Client: A methionine sits on a strand at this site, near a helix and several loops. The target is the uncharacterized protein y4jC from Sinorhizobium fredii, and the binder is an antibody Fv.

The target sequence: MIGPSRGLRIMVATQPVDFRRGMNGLVALVGSALLADPYCGDIFVFRAKRCDRLRCIYWDGSGMILSTKWLESGKFIFPPVKDGALHMSPEEFSLLVAGLDWTRVKRKPVKRPTKVA

The starting binder: VH: EVQLVQSGAEVKKPGSSVKVSCKASGGTLYSYYVSWVRQAPGQGLEWMGAIFSYFGRINYAQKFQGRVTITADESTSTAYMELSSLRSEDTAVYYCARVSILGSRFDYWGQGTLVTVSS VL: NFMLTQPHSVSESPGKTVTISCTRSSGSISGGYVQWYQQRPGSAPTTVIYESNKRPSGVPDRFSGSIDSSSNSASLTISGLKTEDEADYYCQSADVSQRARVFGGGTKLTVL

This is the structural model for those sequences.
Amino acid sequence: MIGPSRGLRIMVATQPVDFRRGMNGLVALVGSALLADPYCGDIFVFRAKRCDRLRCIYWDGSGMILSTKWLESGKFIFPPVKDGALHMSPEEFSLLVAGLDWTRVKRKPVKRPTKVA
Amino acid sequence: EVQLVQSGAEVKKPGSSVKVSCKASGGTLYSYYVSWVRQAPGQGLEWMGAIFSYFGRINYAQKFQGRVTITADESTSTAYMELSSLRSEDTAVYYCARVSILGSRFDYWGQGTLVTVSS
Amino acid sequence: NFMLTQPHSVSESPGKTVTISCTRSSGSISGGYVQWYQQRPGSAPTTVIYESNKRPSGVPDRFSGSIDSSSNSASLTISGLKTEDEADYYCQSADVSQRARVFGGGTKLTVL
Repeated sequence: MIGPSRGLRIMVATQPVDFRRGMNGLVALVGSALLADPYCGDIFVFRAKRCDRLRCIYWDGSGMILSTKWLESGKFIFPPVKDGALHMSPEEFSLLVAGLDWTRVKRKPVKRPTKVA
Repeated sequence: EVQLVQSGAEVKKPGSSVKVSCKASGGTLYSYYVSWVRQAPGQGLEWMGAIFSYFGRINYAQKFQGRVTITADESTSTAYMELSSLRSEDTAVYYCARVSILGSRFDYWGQGTLVTVSS
Repeated sequence: NFMLTQPHSVSESPGKTVTISCTRSSGSISGGYVQWYQQRPGSAPTTVIYESNKRPSGVPDRFSGSIDSSSNSASLTISGLKTEDEADYYCQSADVSQRARVFGGGTKLTVL
């Protein structure tokens, strides 16, 4: 259930959120804080103060999905709290959700064709 | 701690423009919404627009569309608001404010910049 | 587009309770969060309620916020009024469709 949608943006809110609020509370936070449409298909990622809890919400075309993950051991490596809200690539997000170090992921530049297709 | 410091008061003639700056210290503006809010004498708060530089988003209140330009410079941690074609009713205190992700609130406000438009 | 309507002024005696309303003109007030700001003369606003009913650190628990879906309104309630509570109060919500933030007209609270 948690994982990047193909071709969609993944937005991470770095400041911790109280996870006692349910789906509607997180939907409201997307609208009020990010002025974003929670139904646009982007994945909105929230963290708890505890670094072993993560939640995502996203619209999949037919319904709003709330995914919650906690780690049995270890901690998620979240972006620094001071960074506000950030984008993640699908590759970085997959590592984040797995509780792995996403900060070492680098996309190699690809030489772009110089010829109009 | 984050602190927002705005440029000083200005006196302007009708038809001219004003550009107000808002510099952050102790934090960043780049990855937050930064809004501009004005308050005419004896009146309420009026949202003018906002910028979220990291996501390339700039939005203006409909009332100010075409007269307001909001920009930011990450290298100096400074946001700017420029209002053109000034009228006497544009006399107000202009605030910048950063929006917290936690709580959806303006968590830091600048001190305000008085702009007086008079002949 | 929607508007947030507040009473122009309210007054009450020290020690009593006051409620300031904030009514949304179109669309549901429950669909988003409402913030409340206190502003004293010559100062920038400060937050007293966020996410409709939460208090920032340092705000006394005599400040509370609520939502009433049936009247499509938010309320700021201040119990045990003190003279220091005399200020202007603004509600604020987001208009996601316009990517805008909307303030109420403001309410002057007088503590007699």

How do they meet?

Consultant: Every structure and binding effect here comes from computation, not measurement. H: and L: mark the binder's heavy and light chains, target residues have no prefix, and numbering is sequential along each chain. Initially, H:Y54 and H:F55 lie against the strand carrying L86 and H87, with H:F55 also touching that methionine, M11. The third heavy loop meets Q15, and the light chain covers the helix around S32.

Client: What happens in the first round, with H:Y54S and H:F55Y?

Consultant: The pair is predicted to bind much more tightly, and both edits enter the parent sequence. In the second heavy loop, H:S54 gives up packing against L86 and H87 but keeps the hydrogen bond to H87's backbone. H:Y55 leaves that strand to lie against R9, M11, A36 and F44, bonding to R9 through its backbone and to D42, presumably through its new hydroxyl. Neither edit can take the credit alone.

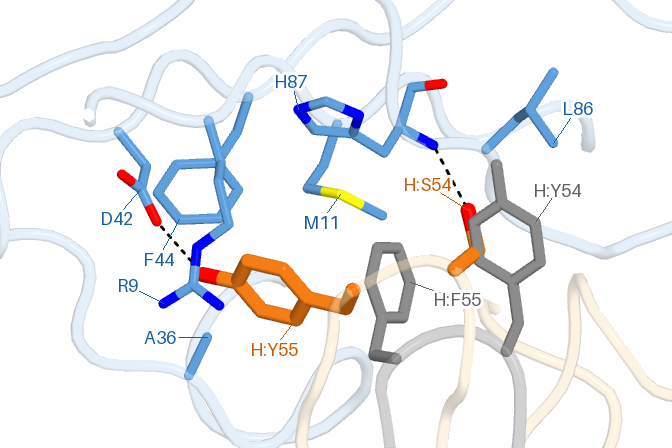
H:Y54S and H:F55Y, with old side chains gray, new ones orange, and target residues including R9, M11, D42 and H87 blue. These views use one predicted model apiece and draw its polar contacts as dashes; the description keeps to bonds found in a majority of the models.

Client: What about H:F52W, in the same loop?

Consultant: It is predicted to bind much more weakly, so H:F52 stays. Phenylalanine rests on M11 and A85, and tryptophan keeps both while adding L34. Contacts also shift in the first heavy loop, where H:Y30 loses L86, so the larger ring may displace its neighbours.

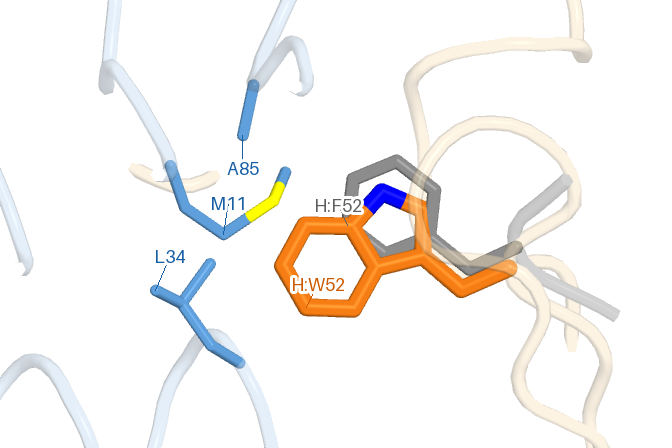
H:F52W beside target residues M11, L34 and A85.

Client: And L:R101S, in the third light loop?

Consultant: This variant is predicted to bind far more weakly and is dropped. Arginine hydrogen-bonds to the backbone of A33 and leans on L35, whereas serine only grazes L35. Serine is probably too short to reach the end of the helix, where backbone carbonyls tend to welcome a donor.

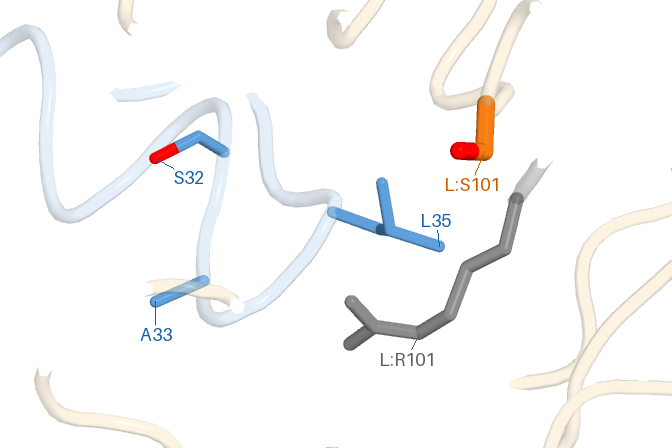
L:R101S with target residues S32, A33 and L35.

Client: How does H:G56D fare?

Consultant: Predicted binding is about the same, so glycine remains. It hardly reaches R9, while aspartate forms a salt bridge there. The cost of taking water from the charges, or of losing glycine's flexibility, may cancel that gain.

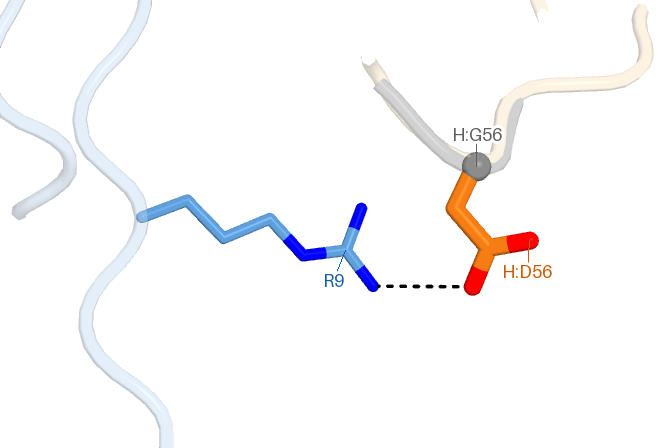
H:G56D and the target's R9.

Client: What does L:Y33Q do in the first light loop?

Consultant: With glutamine, the design is predicted to bind more tightly, and it becomes the parent sequence. The tyrosine's hydrogen bond to R21 gives way to faint contact with L29, S32 and A33. Elsewhere, H:S54 gains a bond to A85's backbone and H:R57 settles against A36. A slimmer side chain beside the helix may let the heavy chain sit better, though the local contacts alone do not explain the gain.

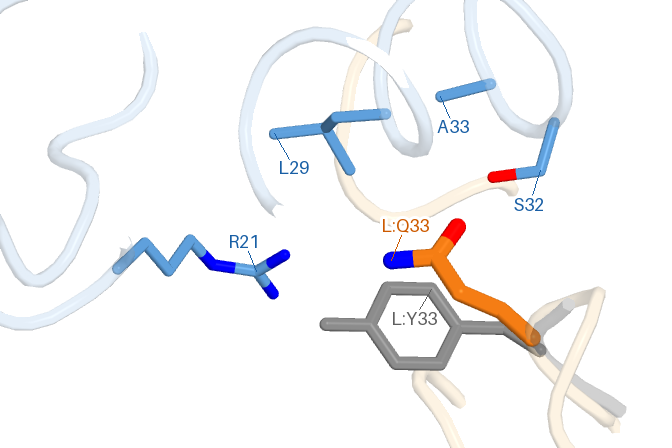
L:Y33Q among target residues R21, L29, S32 and A33.

Client: Suppose H:Y32T and H:I101H come together?

Consultant: That combination is predicted to bind much more weakly, and neither edit is kept. In the parent sequence, H:Y32 lies along the loop from V81 to G84 and bonds to K82's backbone. H:I101 nestles against L34, G84 and A85, with a backbone bond to D83. The variant cannot be placed reliably on the target, so its contacts are unknown. Losing the aromatic ring, putting a polar ring on a nonpolar patch, or both could be responsible.

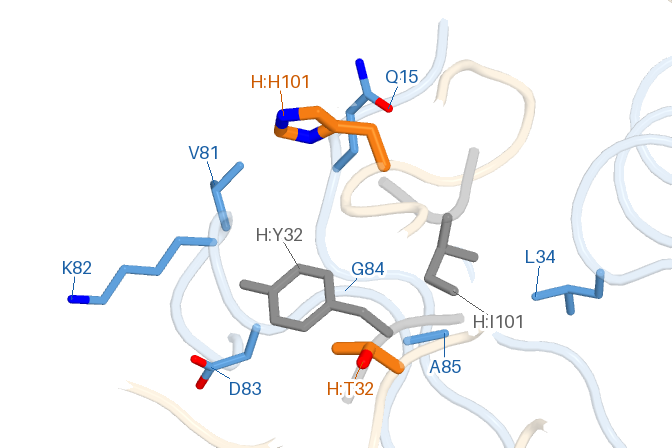
H:Y32T and H:I101H with target residues Q15, L34 and V81 through A85.

Client: What comes of H:R105K, in the third heavy loop?

Consultant: The lysine version is predicted to bind more tightly and is carried forward. Arginine forms a salt bridge with D83, yet lysine has no lasting contact with the target. H:F52 regains contact with M11, lost in the L:Y33Q round, while H:S54 loses its bond to A85. These changes leave the gain without a clear explanation.

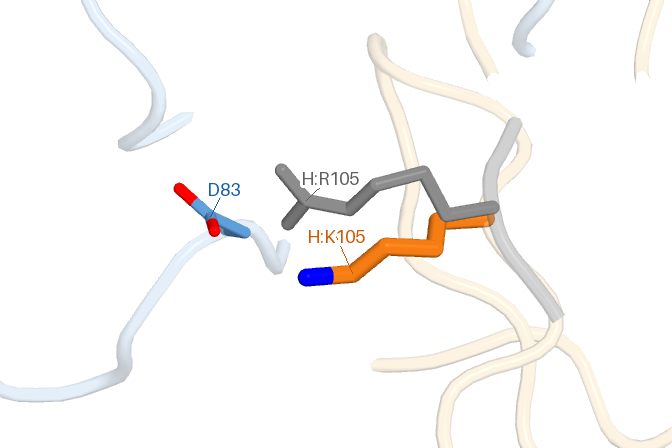
H:R105K and the target's D83.

Client: How about H:S54H?

Consultant: Histidine here is predicted to make the design bind far more weakly, so serine stays. Both bond to H87's backbone, but histidine also presses against L86 and H87, as the original tyrosine does. Meanwhile H:Y30, H:S31 and H:Y32 lose their packing with L86, V81 and K82, respectively. I infer that a small residue here leaves the first heavy loop room to settle.

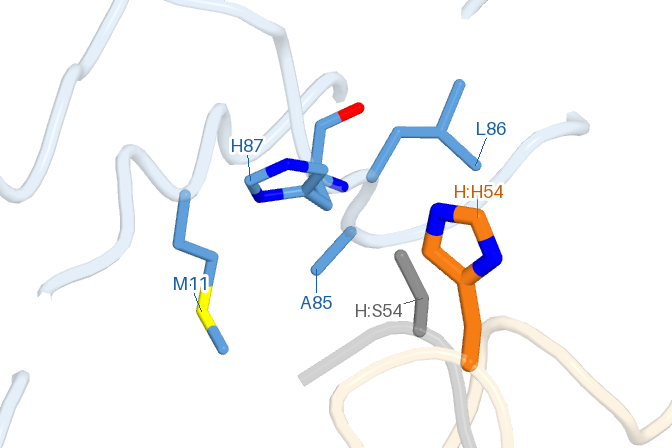
H:S54H near target residues M11, A85, L86 and H87.

Client: And H:I101L?

Consultant: It is predicted to bind about as tightly as the parent sequence, which keeps isoleucine. Leucine makes the same contacts with L34, G84 and A85 and the same backbone bond to D83. This patch seems to accept either branching pattern in a nonpolar side chain of that size.

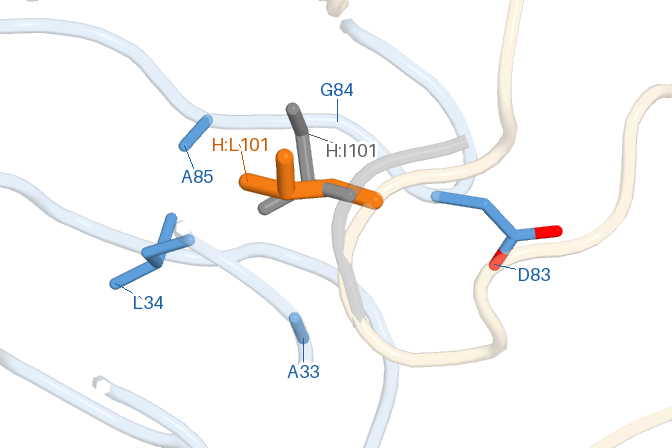
H:I101L with target residues including L34, D83, G84 and A85.

Client: What does the round with H:Y55I show?

Consultant: The design is predicted to bind much more weakly, and tyrosine is retained. Isoleucine still touches M11 and keeps the backbone bond to R9, even adding contact with H87. However, it loses the packing against R9, A36, D42 and F44, along with the hydrogen bond to D42. Spanning those residues appears to take a long aromatic side chain with a polar tip.

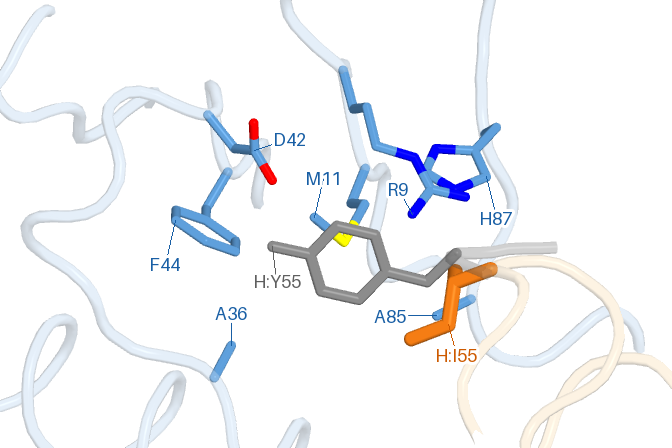
H:Y55I amid target residues including R9, M11, D42, F44 and H87.

Client: What about H:S104F, in the third heavy loop?

Consultant: This edit is predicted to make the Fv bind far more weakly and is set aside. Serine just brushes S32 and A33, while phenylalanine reaches L35. Elsewhere, packing is lost between H:F52 and M11, H:Y55 and D42, and H:L102 and A13, suggesting that bulk beside the helix disturbs the wider fit.

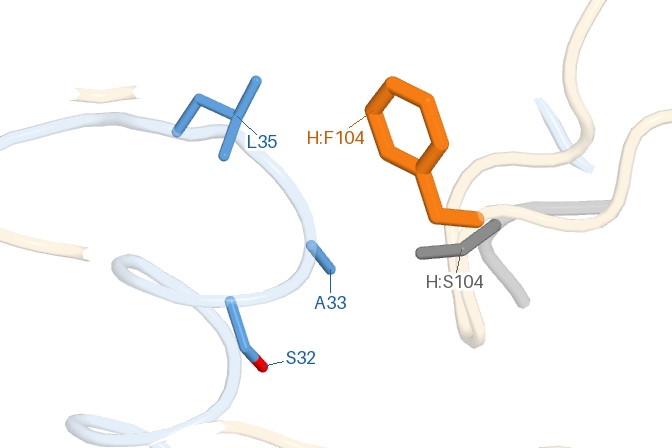
H:S104F beside target residues S32, A33 and L35.

Client: How do H:R57T and H:L102D do as a pair?

Consultant: Together they are predicted to bind much more weakly, leaving the parent sequence unchanged. H:R57 bonds to L35's backbone and rests on A36, whereas threonine merely skims R9. H:L102 lies against A13, Q15 and F46; aspartate instead touches V17, makes a backbone bond to Q15 and forms a salt bridge with R21. The new charge pair may not repay the lost nonpolar packing, but the two edits cannot be judged separately.

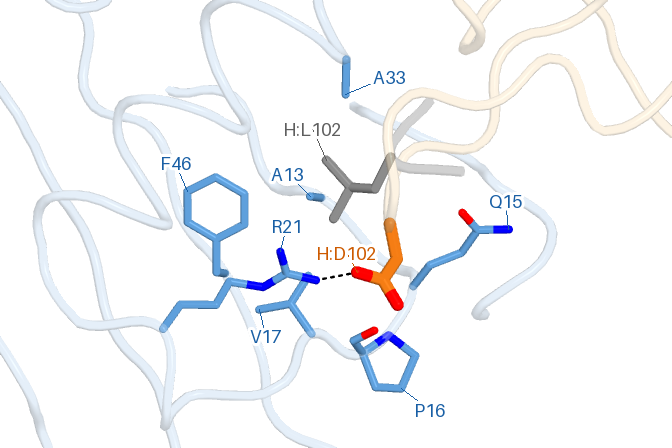
H:L102D with target residues including A13, Q15, V17, R21 and F46.

Client: And H:S31F, in the first heavy loop?

Consultant: Predicted binding hardly changes, and serine stays. Both residues touch V81 and share a backbone bond with A85. The ring adds packing against A85 and L86, but H:Y30 loses L86, so one contact may simply replace another.

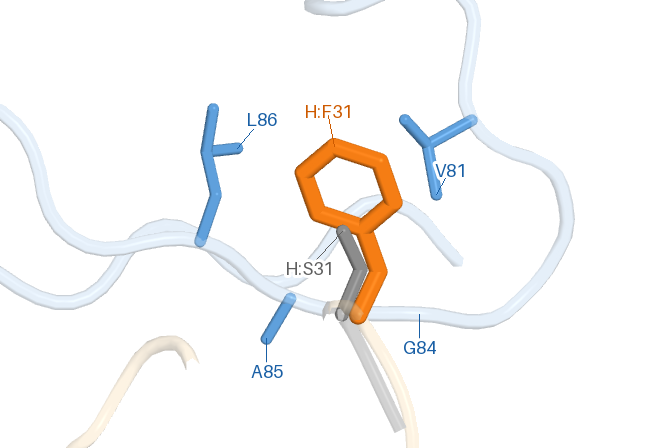
H:S31F alongside target residues V81, G84, A85 and L86.

Client: What happens with H:G103Y plus L:V96I?

Consultant: The resulting design is predicted to bind far more weakly, so both edits are discarded. H:G103 bonds to Q15 through its backbone, and tyrosine trades that bond for packing. Valine and isoleucine at L:96 both touch G31 and S32. That makes the heavy-chain edit the likelier cause, though neither is tested alone.

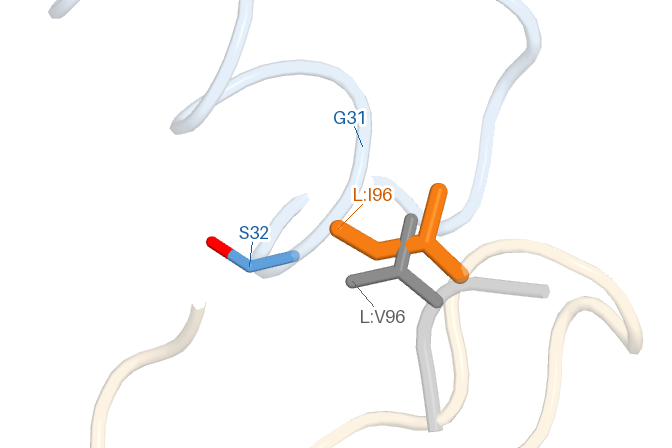
L:V96I next to target residues G31 and S32.

Client: Which design is best overall?

Consultant: The one carrying H:Y54S, H:F55Y, H:R105K and L:Y33Q. It is predicted to bind much more tightly than the starting design, and its interface is modelled with confidence.

Its sequence: VH: EVQLVQSGAEVKKPGSSVKVSCKASGGTLYSYYVSWVRQAPGQGLEWMGAIFSSYGRINYAQKFQGRVTITADESTSTAYMELSSLRSEDTAVYYCARVSILGSKFDYWGQGTLVTVSS VL: NFMLTQPHSVSESPGKTVTISCTRSSGSISGGQVQWYQQRPGSAPTTVIYESNKRPSGVPDRFSGSIDSSSNSASLTISGLKTEDEADYYCQSADVSQRARVFGGGTKLTVL

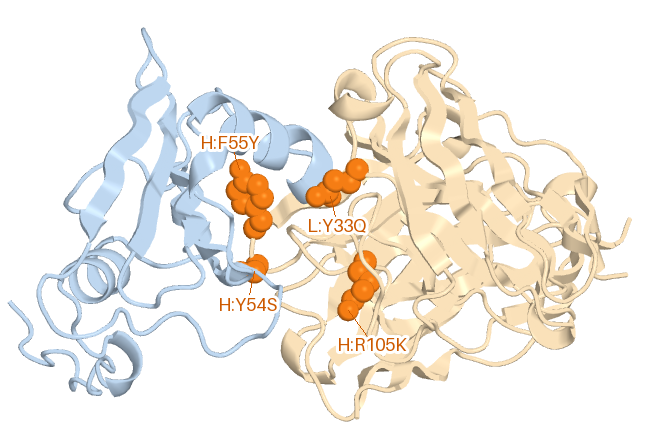
The whole final complex, with the target pale blue, the binder pale orange, and side chains that differ from the start as orange spheres.

Client: So what does this target want from a binder?

Consultant: The predictions favor tyrosine at H:55, reaching across M11 and F44 to D42, with a small serine at H:54 and phenylalanine at H:52. Around the helix, they favor arginine at L:101 for A33's backbone, glutamine over tyrosine at L:33, and a small residue at H:104. Isoleucine or leucine suits H:101, and lysine is preferred to arginine at H:105. Paired edits give less certain support for keeping aromatic H:Y32, hydrogen-bonding H:R57, nonpolar H:L102 and compact H:G103.

They argue against extra bulk at H:52, H:54 and H:104, and against shortening H:Y55 or L:R101. An added contact or salt bridge is not enough to improve predicted binding, so judge each edit also by what happens to the neighbouring loops.